# Substitutions in a minibinder against a Propionibacteriales nucleotidyltransferase

An asparagine sat in the middle of the site, at the end of one of the target's helices, with acidic side chains, exposed backbone and small hydrophobic patches spread around it. The target was a nucleotidyltransferase from Propionibacteriales, possibly a single domain of it, and the binder was a 94-residue miniprotein. All the structures here were computed rather than measured, so every effect on binding should be heard as a prediction.

Target sequence: MPHRPEPVAAATDLVRERFPGAQQAWLGGSVVLGGATPMSDLDITVLDATATAHRESLRHQGWPVELFVHTEASIRHFVTRNQVERKPTMARLVARGVALLSGDGGAAVRHYCDEVLRAGPAPLPAEALVGARYALSDLVDDLQAAERGPEGTAIAVETWRRTAELVLDVNGCWRGGGKWLMRELVSLDSDAGTTWAPRLDAGLSAALTGDTVPLREIAEECLALTGGRLWEGFHQAASIDGSS

Starting binder: MSREERAWSSYHSGLLALMERYDRARRALRRDPGDGEAAREVASLRARLERQAHVARRVGEETGGPPQETYEILELLLARPDGDEAIAAMRRAR

Modelled complex:
């Protein structure tokens, strides 16, 4: 394997080469938060008032890099959107990242990101809870009728994911995305003395081998906390404005 | 015990743990107001309990029953400097 510089050194070198006027940059992701593998990349967020906000993927000194270039205004914008989406990606990159440049550049926006992480996701809209109940109720029915195979696998995975998300919503937690979904659920279990994460893991495993009962029971327990199954009387206005 | 009763008992047990952490943290902060770690923990736990109260209120408005009781207990905790009454009520509810 070619020798690679340490993550902070490589990230700092890239920022200084590409963004000499940047106010600050942060290195995030598994290389600073833990759980790094040989396949891990450098997640680098750059604060540069003169740049056009964008994202790019590149290689630098043997490292795969995800580069997020932002102004203070664009960081604040995405943090607000992330609160609504319940996935604090931007705030985590900034507040939990390692600062790469000396000085106090970006301190105000980093403080804001940290405040948002502590404050938690935006209040859950009334229609979001109703929609989640309906979607999960439908998946539980689908899972009960499912046969082993590609469709049954997809239903089981979606039931598992939606149950985890609804548990986090009911408990006022961030959802997270990707692997963060389970990290957030494990954190909830630790805080509350519950076992949602291992139960969902075992329930998904059983469903994939043909026994959907454990996963369906976990989903039904979650649904009970939201008012129970929902089918008759469901109504939802369509959203077609293109917002994400 | 029914599925609903198990779900609520488990949920209330988890809330009780968080309420006890919150009450301990705010008592620690009162003893040492300069404890930054305690201040951050109090703010974080309060925000989380407020979000859980919001969900409980929403579900209670639709269904009544246990969610309404949950909301009332959490509001009592959040309104008082001392959690003894709310914690006792949550212990009875689980």
């Amino acid at each position: 394997m070619p020798h690679r510089p340490e993550p902070v050194a490589a990230a700092t070198d890239l920022v200084r080469e590409r963004f000499p006027g940047a106010q600050q940059a942060w290195l995030g992701g598994s290389v600073v938060l833990g759980g790094a593998t040989p396949m891990s990349d450098l997640d680098i967020t750059v604060l540069d008032a003169t740049a056009t906000a964008h994202r790019e993927s590149l290689r630098h000194q043997g490292w795969p890099v995800e580069l997020f270039v932002h102004t203070e205004a664009s960081i604040r914008h995405f943090v607000t959107r992330n609160q609504v989406e319940r996935k604090p990606t931007m705030a985590r990159l900034v507040a939990r990242g390692v600062a790469l440049l000396s000085g106090d550049g970006g301190a105000a926006v980093r403080h804001y990101c940290d405040e948002v992480l502590r404050a938690g996701p935006a209040p859950l809209p009334a229609e979001a809870l109703v929609g989640a109940r309906y979607a999960l109720s439908d998946l539980v029915d689908d899972l009960q009728a499912a046969e082993r195979g590609p469709e049954g696998t997809a239903i089981a995975v979606e039931t598992w994911r939606r149950t985890a998300e609804l548990v986090l919503d009911v408990n006022g937690c961030w959802r997270g995305g990707g692997k963060w979904l389970m990290r957030e659920l494990v954190s909830l279990d630790s805080d509350a003395g519950t076992t949602w994460a291992p139960r969902l893991d075992a329930g998904l495993s059983a469903a994939l081998t043909g026994d959907t009962v454990p996963l369906r029971e976990i989903a039904e327990e979650c649904l009970a906390l939201t008012g129970g199954r929902l089918w008759e009387g469901f109504h939802q206005a369509a959203s077609i404005d293109g917002s994400s | 015990m029914s599925r609903e009763e198990r779900a609520w008992s488990s949920y209330h047990s988890g809330l009780l743990a968080l309420m006890e952490r919150y009450d301990r943290a705010r008592r620690a902060l009162r003893r040492d107001p300069g404890d930054g770690e305690a201040a951050r923990e109090v703010a974080s736990l309060r925000a989380r309990l407020e979000r859980q109260a919001h969900v409980a209120r929403r579900v209670g408005e639709e269904t009544g029953g246990p969610p309404q009781e949950t909301y009332e207990i959490l509001e009592l905790l959040l309104a008082r400097p001392d959690g003894d009454e709310a914690i006792a009520a949550m212990r009875r509810a689980r």

That asparagine was the target's Asn171, and the binder's first two helices lay across the surface around it. Each trial altered the best design so far, which we will call the parent, and was compared with it.

## Trial 1: His54 to Asn

We began on the binder's second helix with His54 to Asn. The histidine made a hydrogen bond to the backbone of the target's Leu124.

The variant came out far behind in the prediction, and the model could not place it on the target with confidence. Asparagine is shorter and may have fallen short of that backbone in this parent, but without a reliable structure the cause remained open.

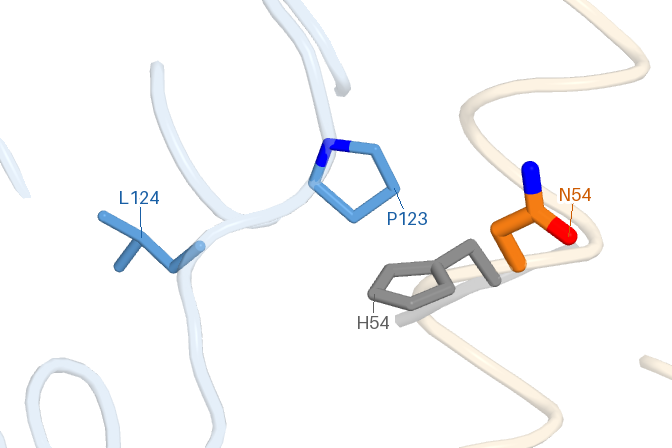
His54 to Asn near the target's Pro123 and Leu124, with the old side chain in gray, the new one in orange and target residues in blue. Dashes in these pictures mark polar contacts in a single prediction; only those that persist from model to model count as bonds in the text.

## Trial 2: Ala47 to Met and His54 to Tyr

Next came two substitutions in the second helix, Ala47 to Met and His54 to Tyr. The alanine rested against the target's Ala119, and the histidine had its bond to Leu124.

Together they were predicted to destabilize the complex severely, and no dependable binding arrangement emerged. Both side chains grew, so crowding was plausible, though neither could be blamed individually.

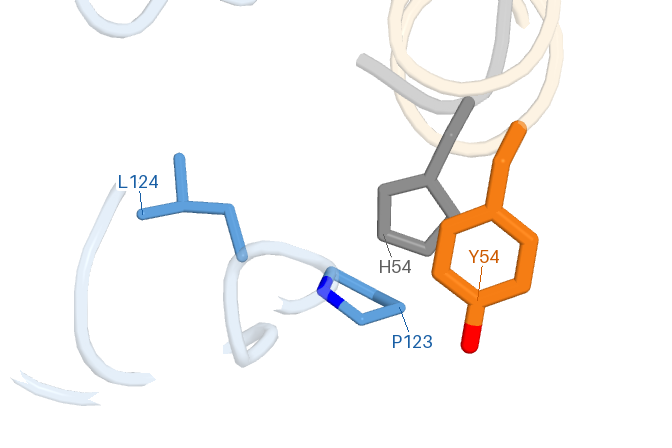
His54 to Tyr, overlaid on the parent's pose, near the target's Pro123 and Leu124.

## Trial 3: Thr63 to His

Thr63 to His altered the binder loop just past the second helix, where the threonine only grazed the target's Gly227.

This design scored far below the parent, and its position on the target was uncertain. So faint an original contact did not explain so large a drop.

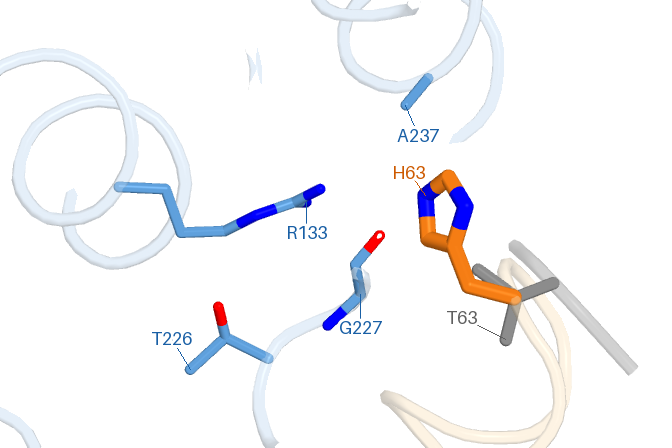
Thr63 to His among the target's Arg133, Thr226, Gly227 and Ala237.

## Trial 4: Val59 to Phe

Near the end of the second helix, Val59 lay against the target's Thr226. The substitution was Val59 to Phe.

By the score, the result was greatly inferior, with no trustworthy model of the complex. A likely reading was that the space beside Thr226 suited a compact side chain and could not take an aromatic ring.

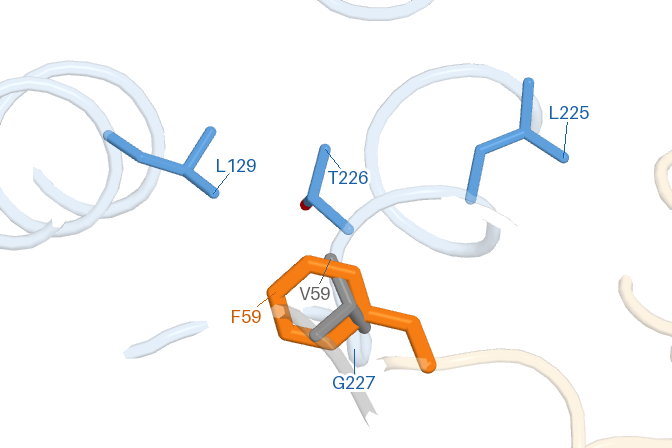
Val59 to Phe beside the target's Leu129, Leu225, Thr226 and Gly227.

## Trial 5: Arg21 to Ala

On the binder's first helix, Arg21 formed a salt bridge with the target's Asp191. This trial changed Arg21 to Ala.

The substitution was expected to hurt binding badly, and the binder no longer had a convincing placement. Alanine has neither the reach nor the charge to pair with an aspartate, which suggested that this bridge helped anchor the helix.

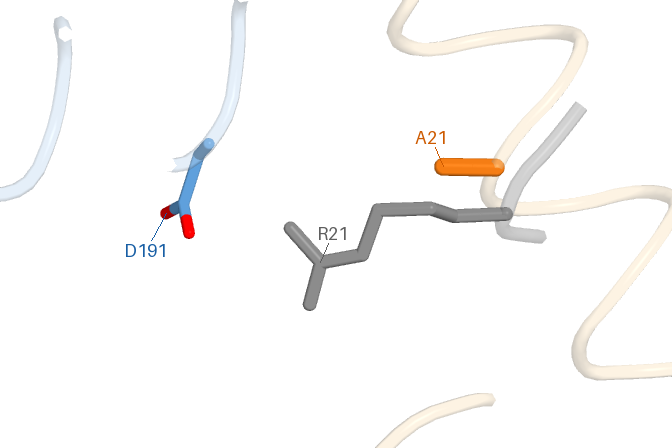
Arg21 to Ala, overlaid on the parent's pose, opposite the target's Asp191.

## Trial 6: Arg48 to Met

Arg48, on the binder's second helix, also paired with the target's Asp191, while donating a hydrogen bond to the backbone of Asn171. Here we had Arg48 to Met.

The prediction put this variant far behind the parent. The binder adopted a different pose, with the methionine lying against the target's Asn171 and Gly172. Methionine keeps much of arginine's length but lacks its charged, hydrogen-donating tip, so that tip was probably what the site needed.

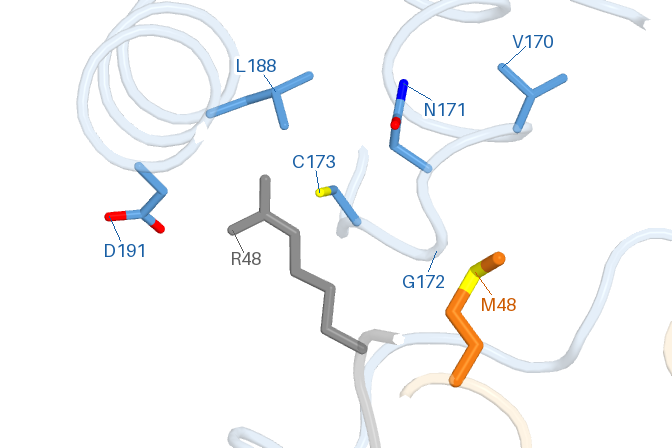
Arg48 to Met near the target's Val170, Asn171, Gly172, Cys173, Leu188 and Asp191.

## Trial 7: Ala7 to Asn and Arg48 to Asn

This trial combined Ala7 to Asn with Arg48 to Asn. Ala7, in the first helix, nestled against the target's Glu221 and Leu225, while Arg48 linked Asn171 and Asp191.

The pair scored far below the parent and gave no reliable docked structure. Asparagine can donate hydrogen bonds, but it is short and neutral, so the result agreed with a need for arginine at position 48. The effect at position 7 could not be separated out.

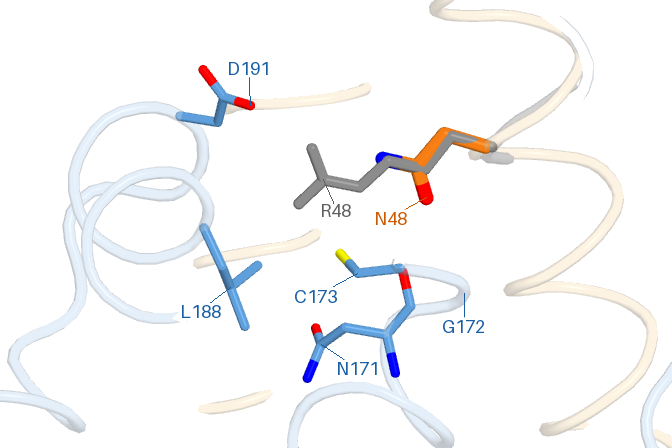
Arg48 to Asn, overlaid on the parent's pose, near the target's Asn171, Gly172, Cys173, Leu188 and Asp191.

## Trial 8: Gln52 to Met

One helical turn beyond Arg48, the binder's Gln52 both leaned on the target's Asn171 and hydrogen-bonded to it. The substitution was Gln52 to Met.

It was predicted to stabilize the complex, and this design became the parent. Methionine kept the packing against Asn171 without the hydrogen bond, while the binder's Tyr11 lost touch with that asparagine. The contacts alone did not explain the gain. Perhaps the bond had barely repaid the cost of stripping water from glutamine, and methionine covered the same surface more cheaply.

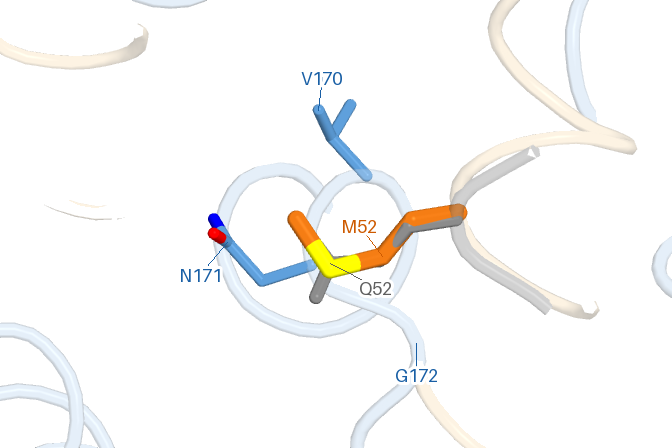
Gln52 to Met beside the target's Val170, Asn171 and Gly172.

## Trial 9: Ser13 to Leu and Glu62 to Asp

Ser13 to Leu came together with Glu62 to Asp. The serine, in the first helix, had no lasting contact with the target, whereas the glutamate, at the end of the second, formed a salt bridge with the target's Arg133.

The variant scored about level with the parent and was not carried forward. Leu13 just brushed the target's Ala192, and the shorter Asp62 held no steady contact. Elsewhere, the binder's Thr63 settled against Gly227 and His54 lost its bond to Leu124. Either the lost bonds were worth little here, or the new contacts offset them.

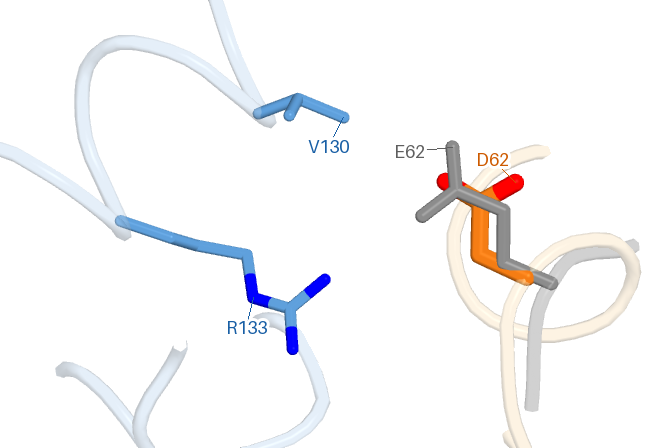
Glu62 to Asp near the target's Val130 and Arg133.

## Trial 10: Leu18 to Arg and Met52 to Gly

The next substitutions were Leu18 to Arg in the first helix and Met52 to Gly in the second. The leucine had been resting on the target's Asp191, and the methionine on Asn171.

This combination was far inferior by the score, and the model found no secure way to seat it. Glycine removes the packing side chain and tends to loosen helices, while another arginine might have crowded those already at Asp191. Either could have been responsible.

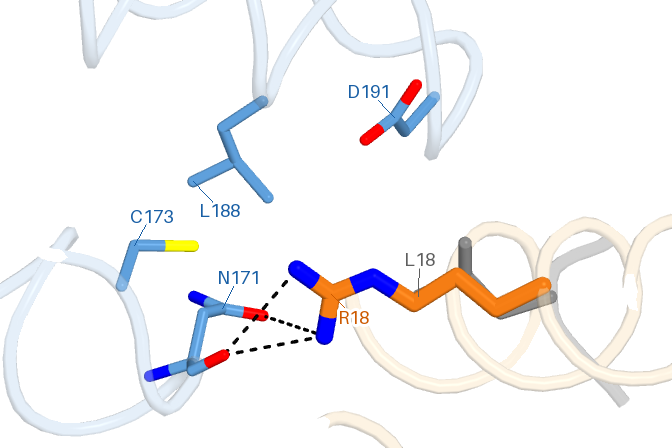
Leu18 to Arg near the target's Asn171, Cys173, Leu188 and Asp191.

## Trial 11: Ala43 to Arg and Glu62 to Gln

Ala43 to Arg and Glu62 to Gln both lay in the second helix. The alanine made no consistent contact, and the glutamate had its salt bridge to the target's Arg133.

The variant came out ahead in the prediction and became the parent, carrying both substitutions along with Met52. Arg43 lightly touched the target's Glu115, and Gln62 hydrogen-bonded to Arg133. Once again, the binder's Thr63 packed against Gly227 and His54 let go of Leu124.

Glutamine retained glutamate's reach without its charge. Both substitutions also made the binder more positive, which may have suited this largely acidic site, but neither could take the credit alone.

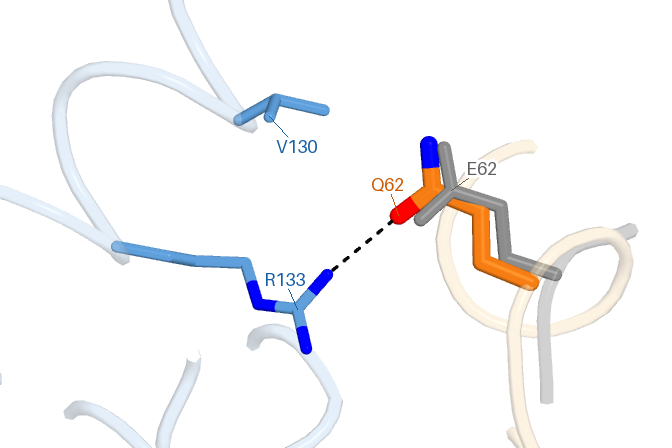
Glu62 to Gln near the target's Val130 and Arg133.

## Trial 12: Arg3 to Gly and Glu4 to Asp

At the start of the first helix we had Arg3 to Gly and Glu4 to Asp. Arg3 formed a salt bridge with the target's Glu217 and lay along Glu220 and Glu221, while Glu4 rested on Ala224.

The two were expected to hurt binding, and the parent stayed. Gly3 scarcely reached Glu221, whereas Asp4 kept the Ala224 contact and the binder's Trp8 joined it there. Losing a long, positive side chain beside a cluster of glutamates was the likelier cause, although it was not tested separately.

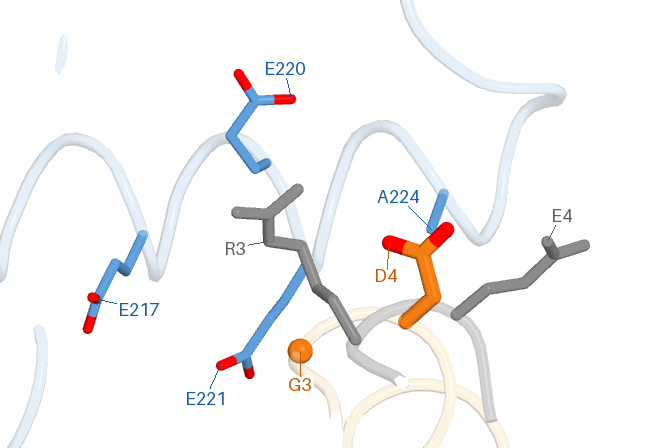
Arg3 to Gly and Glu4 to Asp opposite the target's Glu217, Glu220, Glu221 and Ala224.

## Trial 13: His54 to Asn and Thr63 to His

His54 to Asn and Thr63 to His now returned as a pair. In this parent, His54 had no steady partner on the target, and Thr63 sat against the target's Gly227.

The prediction was essentially a tie, so the parent was kept. Asn54 stayed out of steady contact, while His63 packed against Gly227 and Arg133 and hydrogen-bonded to the latter.

Each substitution alone had scored far below the starting design. By now position 54 had no bond to lose, and position 62 had a different side chain facing Arg133, which may have made both easier to accept. A result from one parent did not necessarily transfer to another.

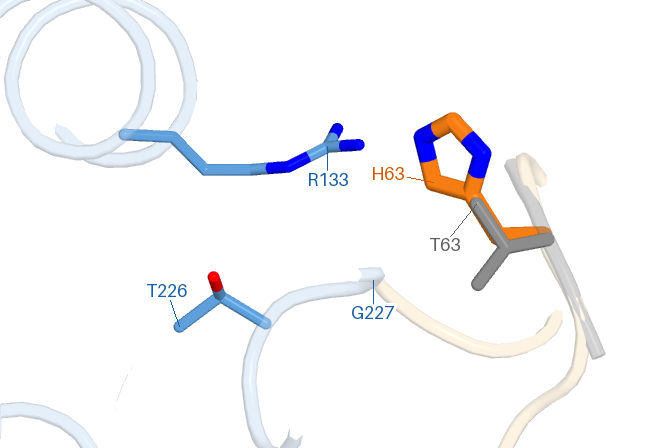
Thr63 to His beside the target's Arg133, Thr226 and Gly227.

## Trial 14: Val59 to Ile

Val59 to Ile added a single carbon to the binder side chain that lay against the target's Thr226.

It was predicted to destabilize the complex and was set aside. Isoleucine still packed on Thr226, so no lost contact accounted for the drop. Taken with the phenylalanine result, this suggested a snug space that valine already filled.

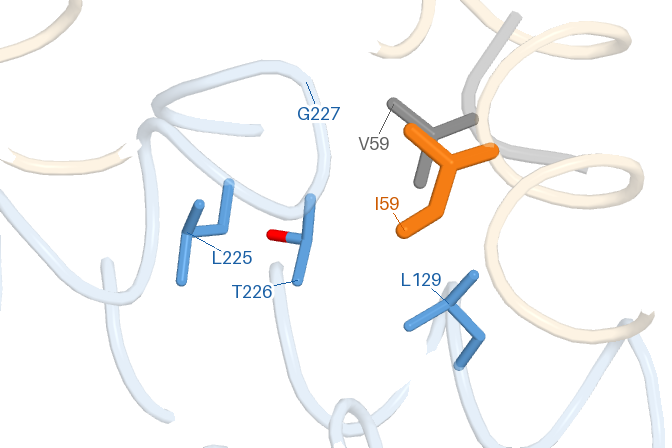
Val59 to Ile beside the target's Leu129, Leu225, Thr226 and Gly227.

## Trial 15: Ala47 to Leu

Ala47 to Leu enlarged the second-helix side chain that rested on the target's Ala119.

The score was practically unchanged, and the parent remained. Leucine touched the same Ala119 and found no further partner. In this parent, at least, the position appeared to have room for extra bulk but nothing to gain from it.

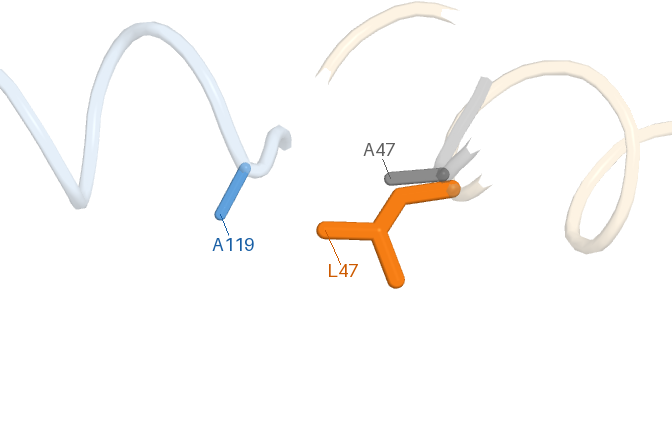
Ala47 to Leu next to the target's Ala119.

## The resulting design

The best design overall came from trial 11 and carried Ala43 to Arg, Gln52 to Met and Glu62 to Gln. It scored above the starting binder, and its interface was predicted with confidence.

Final binder: MSREERAWSSYHSGLLALMERYDRARRALRRDPGDGEAAREVRSLRARLERMAHVARRVGEQTGGPPQETYEILELLLARPDGDEAIAAMRRAR

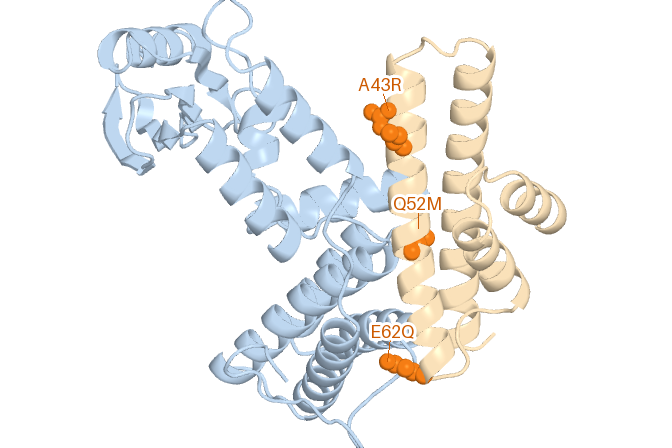
The whole final complex, with the target in pale blue, the binder in pale orange and the side chains that differ from the start as orange spheres.

## What this target wanted from a binder

The predictions favored long, positive side chains facing the target's acids. The clearest cases were the binder's Arg21 and Arg48 at Asp191, with Arg48 also bonding to the backbone of Asn171. Arg3 near Glu217 had more tentative support. Arg51 bonded to the target's backbone at Ala119 and Gly172, and the binder's Ala7, Trp8 and Tyr11 covered Leu225, although none of these was varied on its own.

Against the target's Asn171, the predictions preferred nonpolar methionine to glutamine at binder position 52, and against Thr226 they preferred a compact valine at position 59. Neutral glutamine at position 62, facing Arg133, was favored in combination with arginine at position 43, near Glu115. Position 47 accepted alanine or leucine, while tolerance at positions 54 and 63 appeared to depend on the rest of the design.

The things to avoid, by these predictions, were removing the arginines at Asp191, enlarging position 59 and, less certainly, putting glycine in place of helical side chains that touched the target.